Client: The target is a nuclear pore complex subunit from Flavobacteriales, possibly a single domain of it.

Target sequence: MQKLFIQGSKITPEISGDPESGQIQIIGRSIPENATGFYKPLLDWINSYKKEPNSKTQLSFHLDYLNSISQKIIYDILEQMVEVNSKSELIVLWKYDEDDEEILDEGKVFKSRFDLDFQLVEVPDN

Starting minibinder: AGRRRRRRRRRRRRRLRLLIFIILLYILDLMRRRRRNGEGEEEEEEEAEAEFMRIFQILERLIERA

Folding the sequences together gives this model.
Amino acid sequence: MQKLFIQGSKITPEISGDPESGQIQIIGRSIPENATGFYKPLLDWINSYKKEPNSKTQLSFHLDYLNSISQKIIYDILEQMVEVNSKSELIVLWKYDEDDEEILDEGKVFKSRFDLDFQLVEVPDN
Amino acid sequence: AGRRRRRRRRRRRRRLRLLIFIILLYILDLMRRRRRNGEGEEEEEEEAEAEFMRIFQILERLIERA
Repeated sequence: MQKLFIQGSKITPEISGDPESGQIQIIGRSIPENATGFYKPLLDWINSYKKEPNSKTQLSFHLDYLNSISQKIIYDILEQMVEVNSKSELIVLWKYDEDDEEILDEGKVFKSRFDLDFQLVEVPDN
Repeated sequence: AGRRRRRRRRRRRRRLRLLIFIILLYILDLMRRRRRNGEGEEEEEEEAEAEFMRIFQILERLIERA
């Protein structure tokens, strides 16, 4: 199965997925004008990946803003990743910049809703 | 004086956004529990989710303007 790469913009995150390393990354800002269309390639990729996932998977988020539809789509991603966790090791990293109380709080809420190894990771400002 | 008012407004907006996010996830949990129970209305549930998401998007815009 192929690697995934979606270039980020001012309003959409950069997305990468590597089935050989098990690394999946979502980085940037998420306020897409067409959220369903933007995220469809990632959700399709995850749907294929979860059938035979890597023995170790790391899903990382490093976002500085999420709108409501993006929050719902992240819920969808995490729901799909529960199936990955049933087949192999999964670690979810929720990265937040120092002083970003809003992103940290959102991570805490996601963590509370899913039975996953979900780690809140502060990224220093230097 | 304007600095204190801006800080207080920003904290209130953040708290409202967090509350709405918590409610969104609670509603998603309820809807997905119904789907997992095999009630067979996938198309109707997708329409209901879309309707709820429009409501949350409206609330989001109102908070941003506050």

Consultant: Every structure here is a computed model, and every outcome is a prediction drawn from those models.

Client: What happens when the binder gets Leu28Phe in its first helix and Phe56Tyr in its second?

Consultant: The modelled interaction gets much weaker. Leu28 originally rests against the target's Lys72 and Tyr75, while Phe56 only grazes target Ser68. The edited binder has no reliable placement, so the cause is unclear. The starting design remains the template.

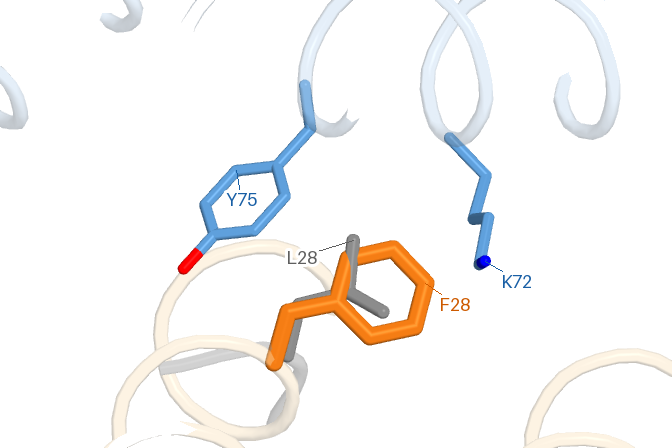
Leu28Phe beside target Lys72 and Tyr75, with the old side chain gray, the new one orange and target residues blue. Dashes in these pictures mark polar contacts in a single prediction; the text goes by what most predictions agree on, which may be fewer bonds.

Client: What about Arg17Lys and Phe21Asp, both in the first helix?

Consultant: They are expected to reduce affinity sharply. Arg17 reaches the target's Tyr65, Leu66 backbone, Glu102 and Glu106, and Phe21 lies against its Gln71, Glu106, Val109 and Phe110. No dependable binding arrangement emerges afterwards. A negative charge on that partly greasy patch is plausibly costly, though the lysine may contribute.

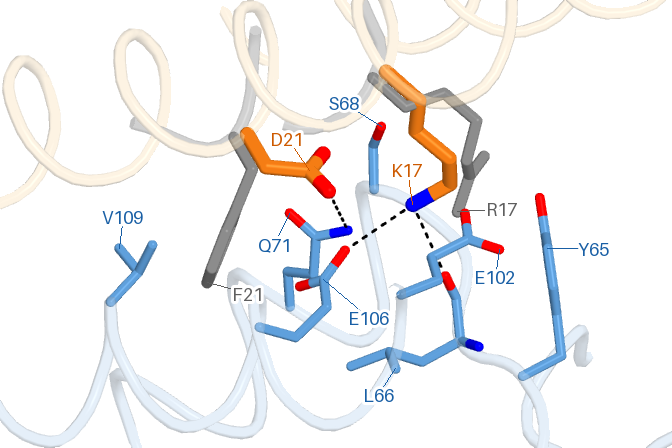
Arg17Lys and Phe21Asp near target Tyr65, Glu106 and Val109.

Client: And Arg14His, Asp29Glu and Phe56Val?

Consultant: This is a better predicted binder, and it becomes the template. In the first helix, His14 gives up arginine's salt bridge to target Glu101 and hydrogen-bonds to Asp105. Glu29 keeps the salt bridge to target Arg113 but lets go of Tyr75. Val56 still just brushes the target. No single edit can take the credit.

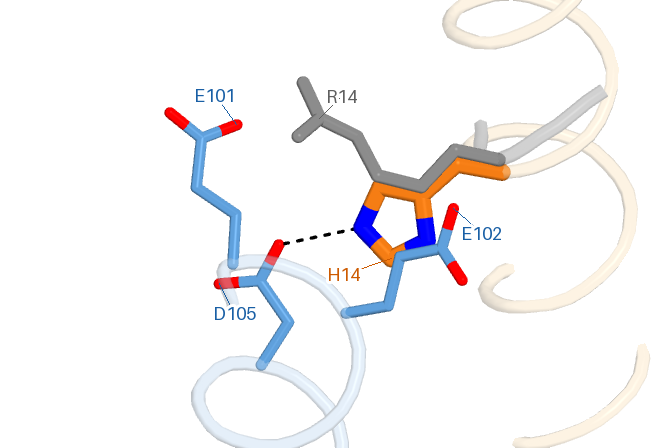
Arg14His with target Glu101, Glu102 and Asp105.

Client: How do Glu29Ile and Glu60Ile fare?

Consultant: The design is a far poorer predicted binder. Ile29 touches target Tyr75 but cannot pair with Arg113. Glu60, in the second helix, sits against target Asn67 and hydrogen-bonds to Ser68, including its backbone, whereas isoleucine hardly reaches. Both spots seem to suit polar partners.

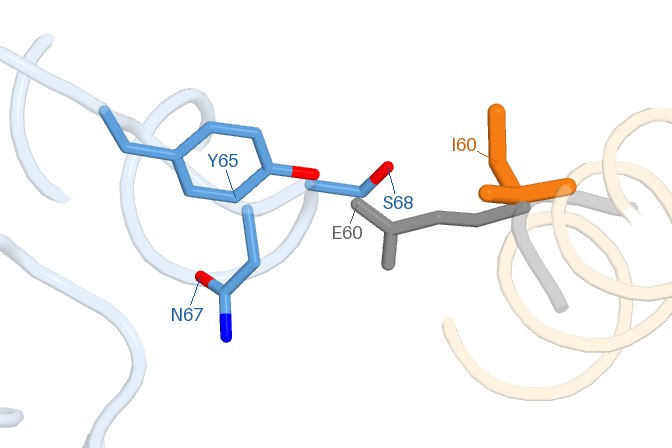
Glu60Ile near target Asn67 and Ser68.

Client: Suppose we make Arg32Pro and Glu60Asp.

Consultant: Predicted affinity drops steeply. Pro32 loses arginine's salt bridges to target Asp76 and Glu79, and proline may distort the first helix. The shorter Asp60 keeps the hydrogen bonds to target Ser68 but misses Asn67. Either edit could be responsible.

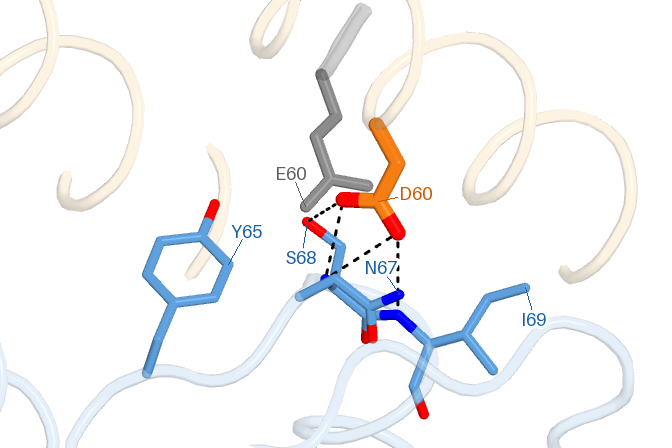
Glu60Asp near target Asn67, Ser68 and Ile69.

Client: What do Phe21Met and Glu41Thr do?

Consultant: They are expected to enhance affinity, and both join the template. Met21 touches the same four target residues as phenylalanine, and binder Leu25 regains contact with target Val109. A flexible side chain may fit this patch more comfortably. Position 41, in the binder's loop, makes no lasting contact either way, but its contribution cannot be excluded.

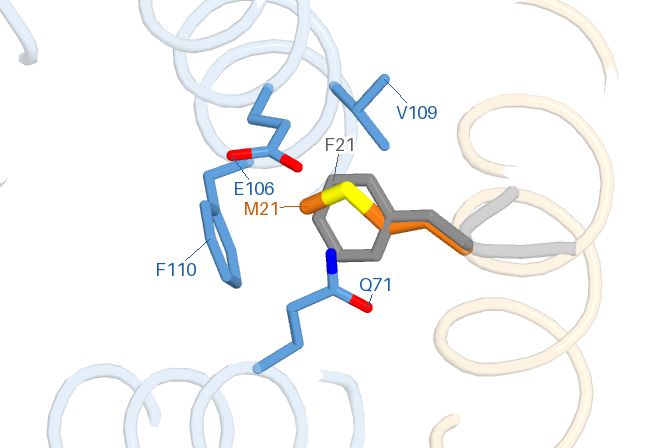
Phe21Met against target Gln71, Glu106, Val109 and Phe110.

Client: And Leu18Phe with Met21Tyr?

Consultant: The modelled interaction weakens greatly. In the first helix, Phe18 keeps leucine's contacts with target Asp105 and Val109 but loses Glu106. Tyr21 adds a hydrogen bond to the Glu106 backbone, yet binder Ile22 comes away from target Val109, and Leu25 from Arg113. Two rings together may crowd their neighbours off the surface.

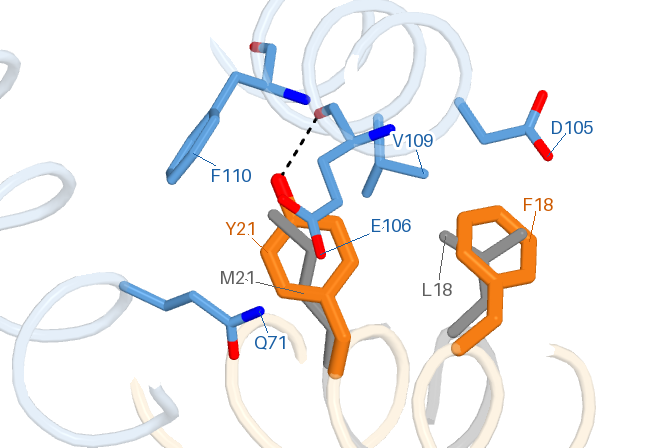
Met21Tyr and Leu18Phe near target Asp105, Glu106, Val109 and Phe110.

Client: What comes of Arg17Asp and Gln57Phe?

Consultant: A much poorer predicted binder. Asp17 loses all of arginine's contacts and puts a negative charge near target Glu106, which probably repels it. In the second helix, Phe57 loses glutamine's faint touch on target Ser68 and Ile69.

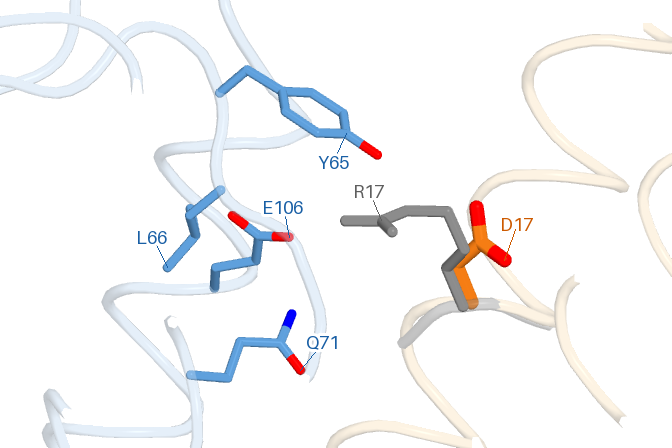
Arg17Asp near target Tyr65, Leu66 and Glu106.

Client: How about Gln57Asn and Glu60Gln?

Consultant: These are expected to reduce affinity. Position 57 stays marginal. Gln60 keeps a hydrogen bond to target Ser68 but loses the backbone bond and the contact with Asn67. A charged carboxylate probably accepts that backbone bond more strongly than an amide does.

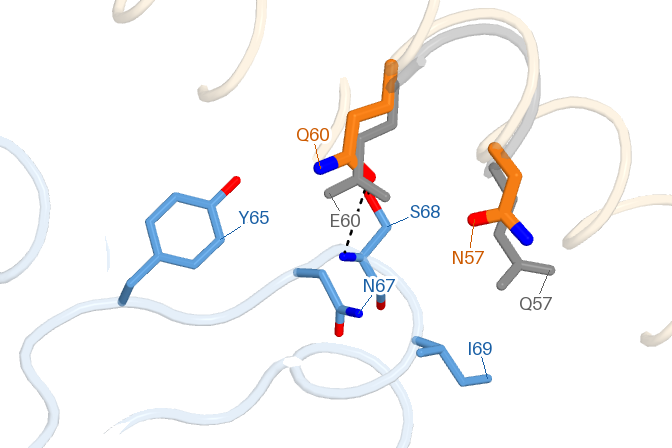
Glu60Gln and Gln57Asn near target Asn67, Ser68 and Ile69.

Client: What about His14Lys, Arg32Trp and Glu64Trp?

Consultant: The modelled interaction gets weaker. Lys14 loses histidine's hydrogen bond to target Asp105. Trp32 trades the salt bridges for contact with target Tyr75, Asp76 and Glu79, including a hydrogen bond to Asp76. Trp64, late in the second helix, loses glutamate's slight contact with target Tyr65.

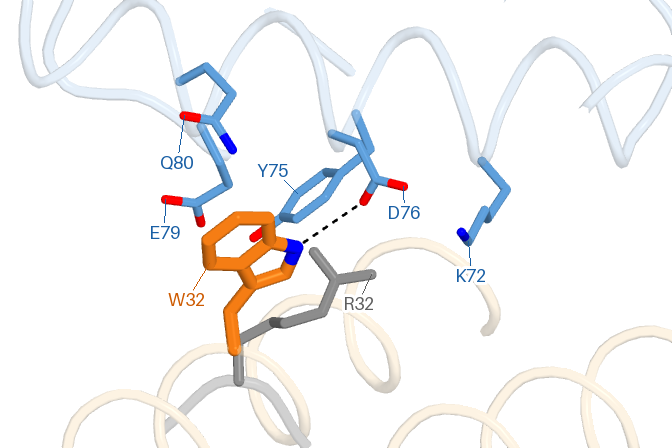
Arg32Trp beside target Tyr75, Asp76 and Glu79.

Client: And Arg32Trp with Leu28Ala and Glu64Tyr?

Consultant: This is a poorer predicted binder. Trp32 extends to target Gln80, Tyr64 hydrogen-bonds to target Tyr65, and Ala28 still meets Lys72 and Tyr75. However, binder Leu25 loses target Val109 and Arg113. New contacts at the edges may not compensate for a looser centre.

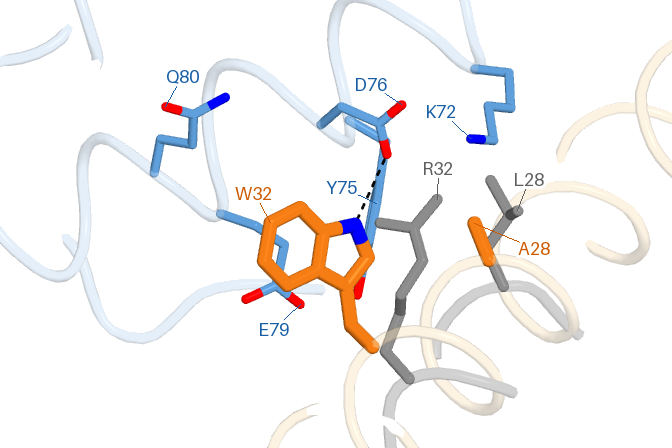
Arg32Trp and Leu28Ala near target Lys72, Tyr75, Asp76 and Glu79.

Client: What happens with Glu49Gln and Glu64Val, both in the second helix?

Consultant: Predicted affinity is about unchanged, and the template stays. Gln49 gives up the salt bridge to target Lys72, and Val64 makes no lasting contact. Neither glutamate appears essential, perhaps because exposed charges are already well satisfied by water.

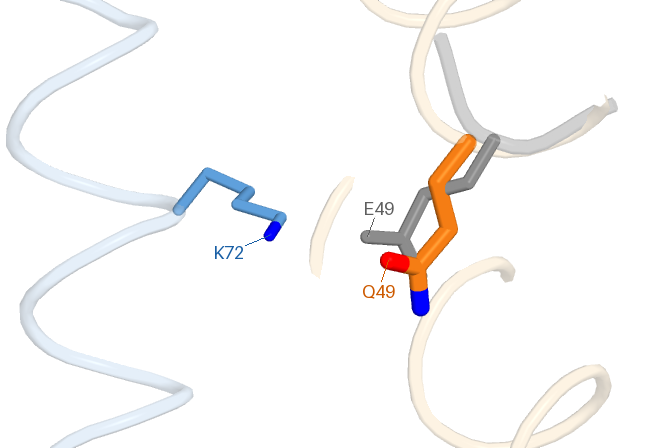
Glu49Gln beside target Lys72.

Client: And Arg17Phe with Val56Leu?

Consultant: The modelled interaction becomes far weaker. Phe17 keeps none of arginine's contacts: its ring can neither hydrogen-bond to the target's Leu66 backbone nor form a salt bridge with Glu106. Position 56 was barely involved, so losing the arginine is the likelier cause.

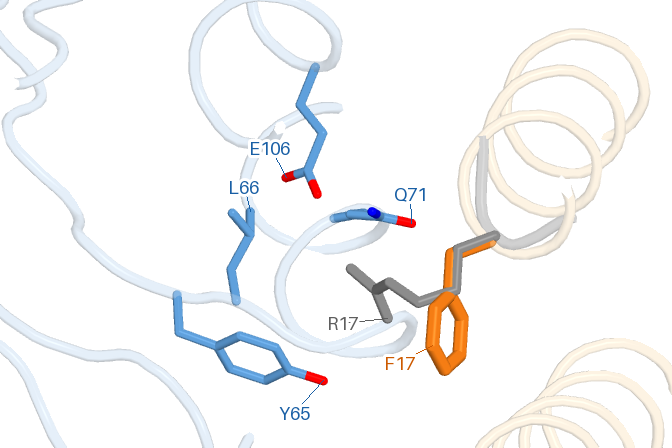
Arg17Phe near target Tyr65, Leu66 and Glu106.

Client: How do Leu24Trp, Leu28Met and Glu49Asp turn out?

Consultant: They are expected to reduce affinity greatly. In the template, first-helix Leu24 skims target Ser68, Gln71 and Lys72, and binder Leu28 and Glu49 also meet Lys72. The new complex is too uncertain to read. Tryptophan may be too large there, but that is a guess.

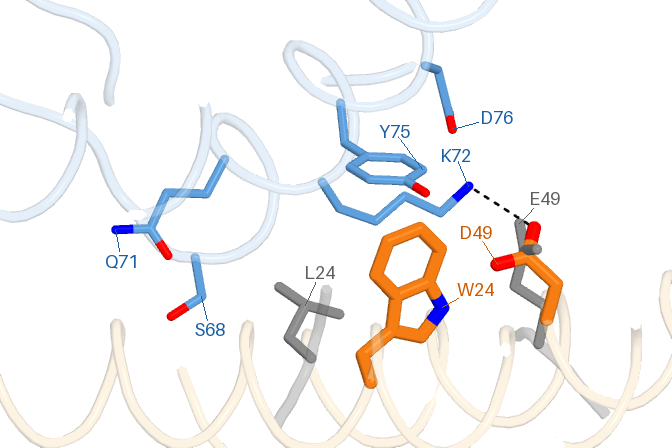
Leu24Trp and Glu49Asp near target Ser68, Gln71, Lys72 and Asp76.

Client: What about Arg32Gly and Gly40Ile?

Consultant: The modelled interaction gets stronger, and this becomes the template. Gly32 gives up the salt bridges to target Asp76 and Glu79, but also removes a positive charge near Lys72. Binder Met53 regains target Ser68. Loop position 40 stays clear of the target. Relief of repulsion may help, but proline and tryptophan also removed that charge in poorer designs, so the contacts leave the gain largely unexplained.

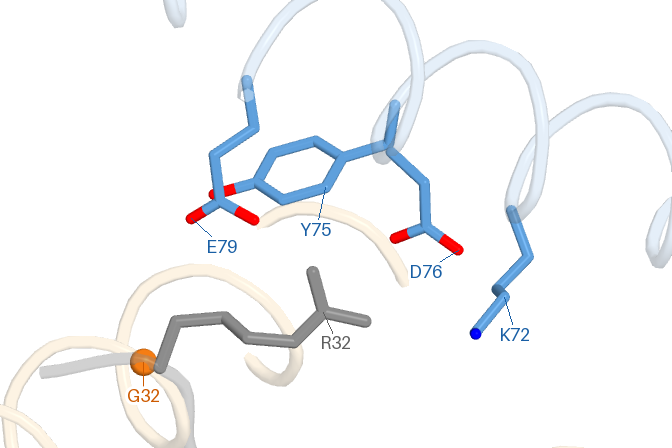
Arg32Gly near target Lys72, Asp76 and Glu79.

Client: And Arg17His with Glu60Asn?

Consultant: That is a much poorer predicted binder. It shifts on the target, with His17 leaving arginine's partners for Asn67 and Ser68. Asn60 keeps only some of glutamate's contacts, and binder His14 loses target Asp105. The original residues probably help hold the helices in position.

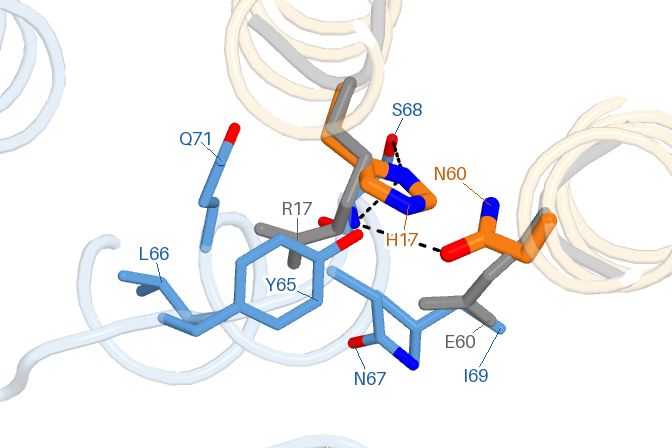
Arg17His and Glu60Asn near target Tyr65, Asn67 and Ser68, with the old binder overlaid on the new pose.

Client: What do Met21Leu and Tyr26Glu give?

Consultant: The modelled interaction stays about level, so neither is kept. Leu21 covers the same patch as methionine. In the first helix, Glu26 turns a glancing contact with target Arg113 into a salt bridge, perhaps adding little because binder Glu29 already pairs with it.

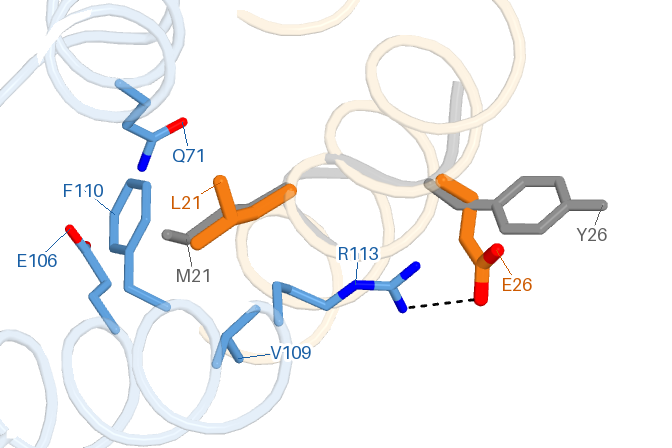
Met21Leu and Tyr26Glu near target Val109, Phe110 and Arg113.

Client: And Leu25Val with Met53Asp?

Consultant: Expected affinity falls sharply. The shorter Val25 keeps target Tyr75 and Arg113 but no longer reaches Val109 or Phe110. In the second helix, Asp53 gains a salt bridge to target Lys72 but loses Ser68, and binder Glu60 loses much of its hold. The new charge pair apparently cannot replace the nonpolar packing.

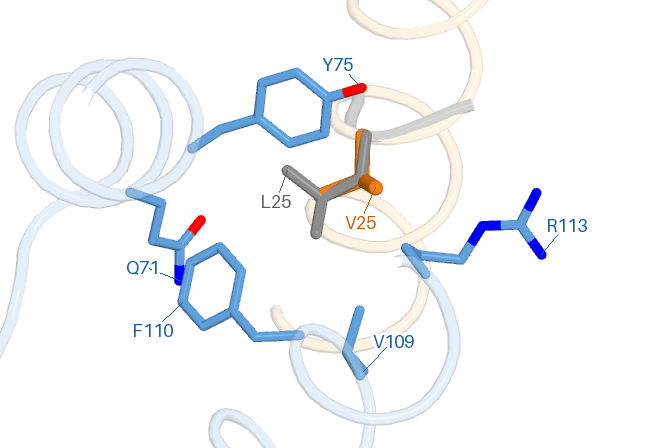
Leu25Val near target Tyr75, Val109, Phe110 and Arg113.

Client: Which design is best overall?

Consultant: The template carrying Arg14His, Phe21Met, Asp29Glu, Arg32Gly, Gly40Ile, Glu41Thr and Phe56Val. It is a far better predicted binder than the start, with a confidently modelled interface.

Its sequence: AGRRRRRRRRRRRHRLRLLIMIILLYILELMGRRRRNGEITEEEEEEAEAEFMRIVQILERLIERA

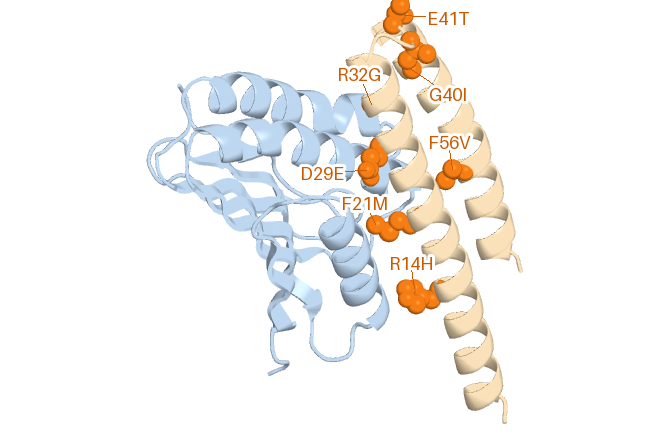
The final complex, with the target pale blue, the binder pale orange and side chains that differ from the start as orange spheres.

Client: So what does this target want from a binder?

Consultant: The predictions favor a nonpolar stripe along the binder's first helix: Leu18, methionine or leucine at 21, Ile22, Leu25 and Leu28. It covers the target's Val109, Phe110 and Tyr75, while binder Met53 covers Ser68, Ile69 and Lys72.

Around it, they favor binder Arg17 for the target's Leu66 backbone and Glu106, and binder Glu60 for Asn67 and Ser68. Every design replacing either fares worse, although always with other edits present. Binder His14 facing Asp105 and Glu29 facing Arg113 also belong to the favored set, while the salt bridges from binder positions 32 and 49 look dispensable.

They disfavor negative charge at binder positions 17, 21 and 53, added bulk at 18, 24 and 28, a shorter side chain at 25, and proline or tryptophan at 32.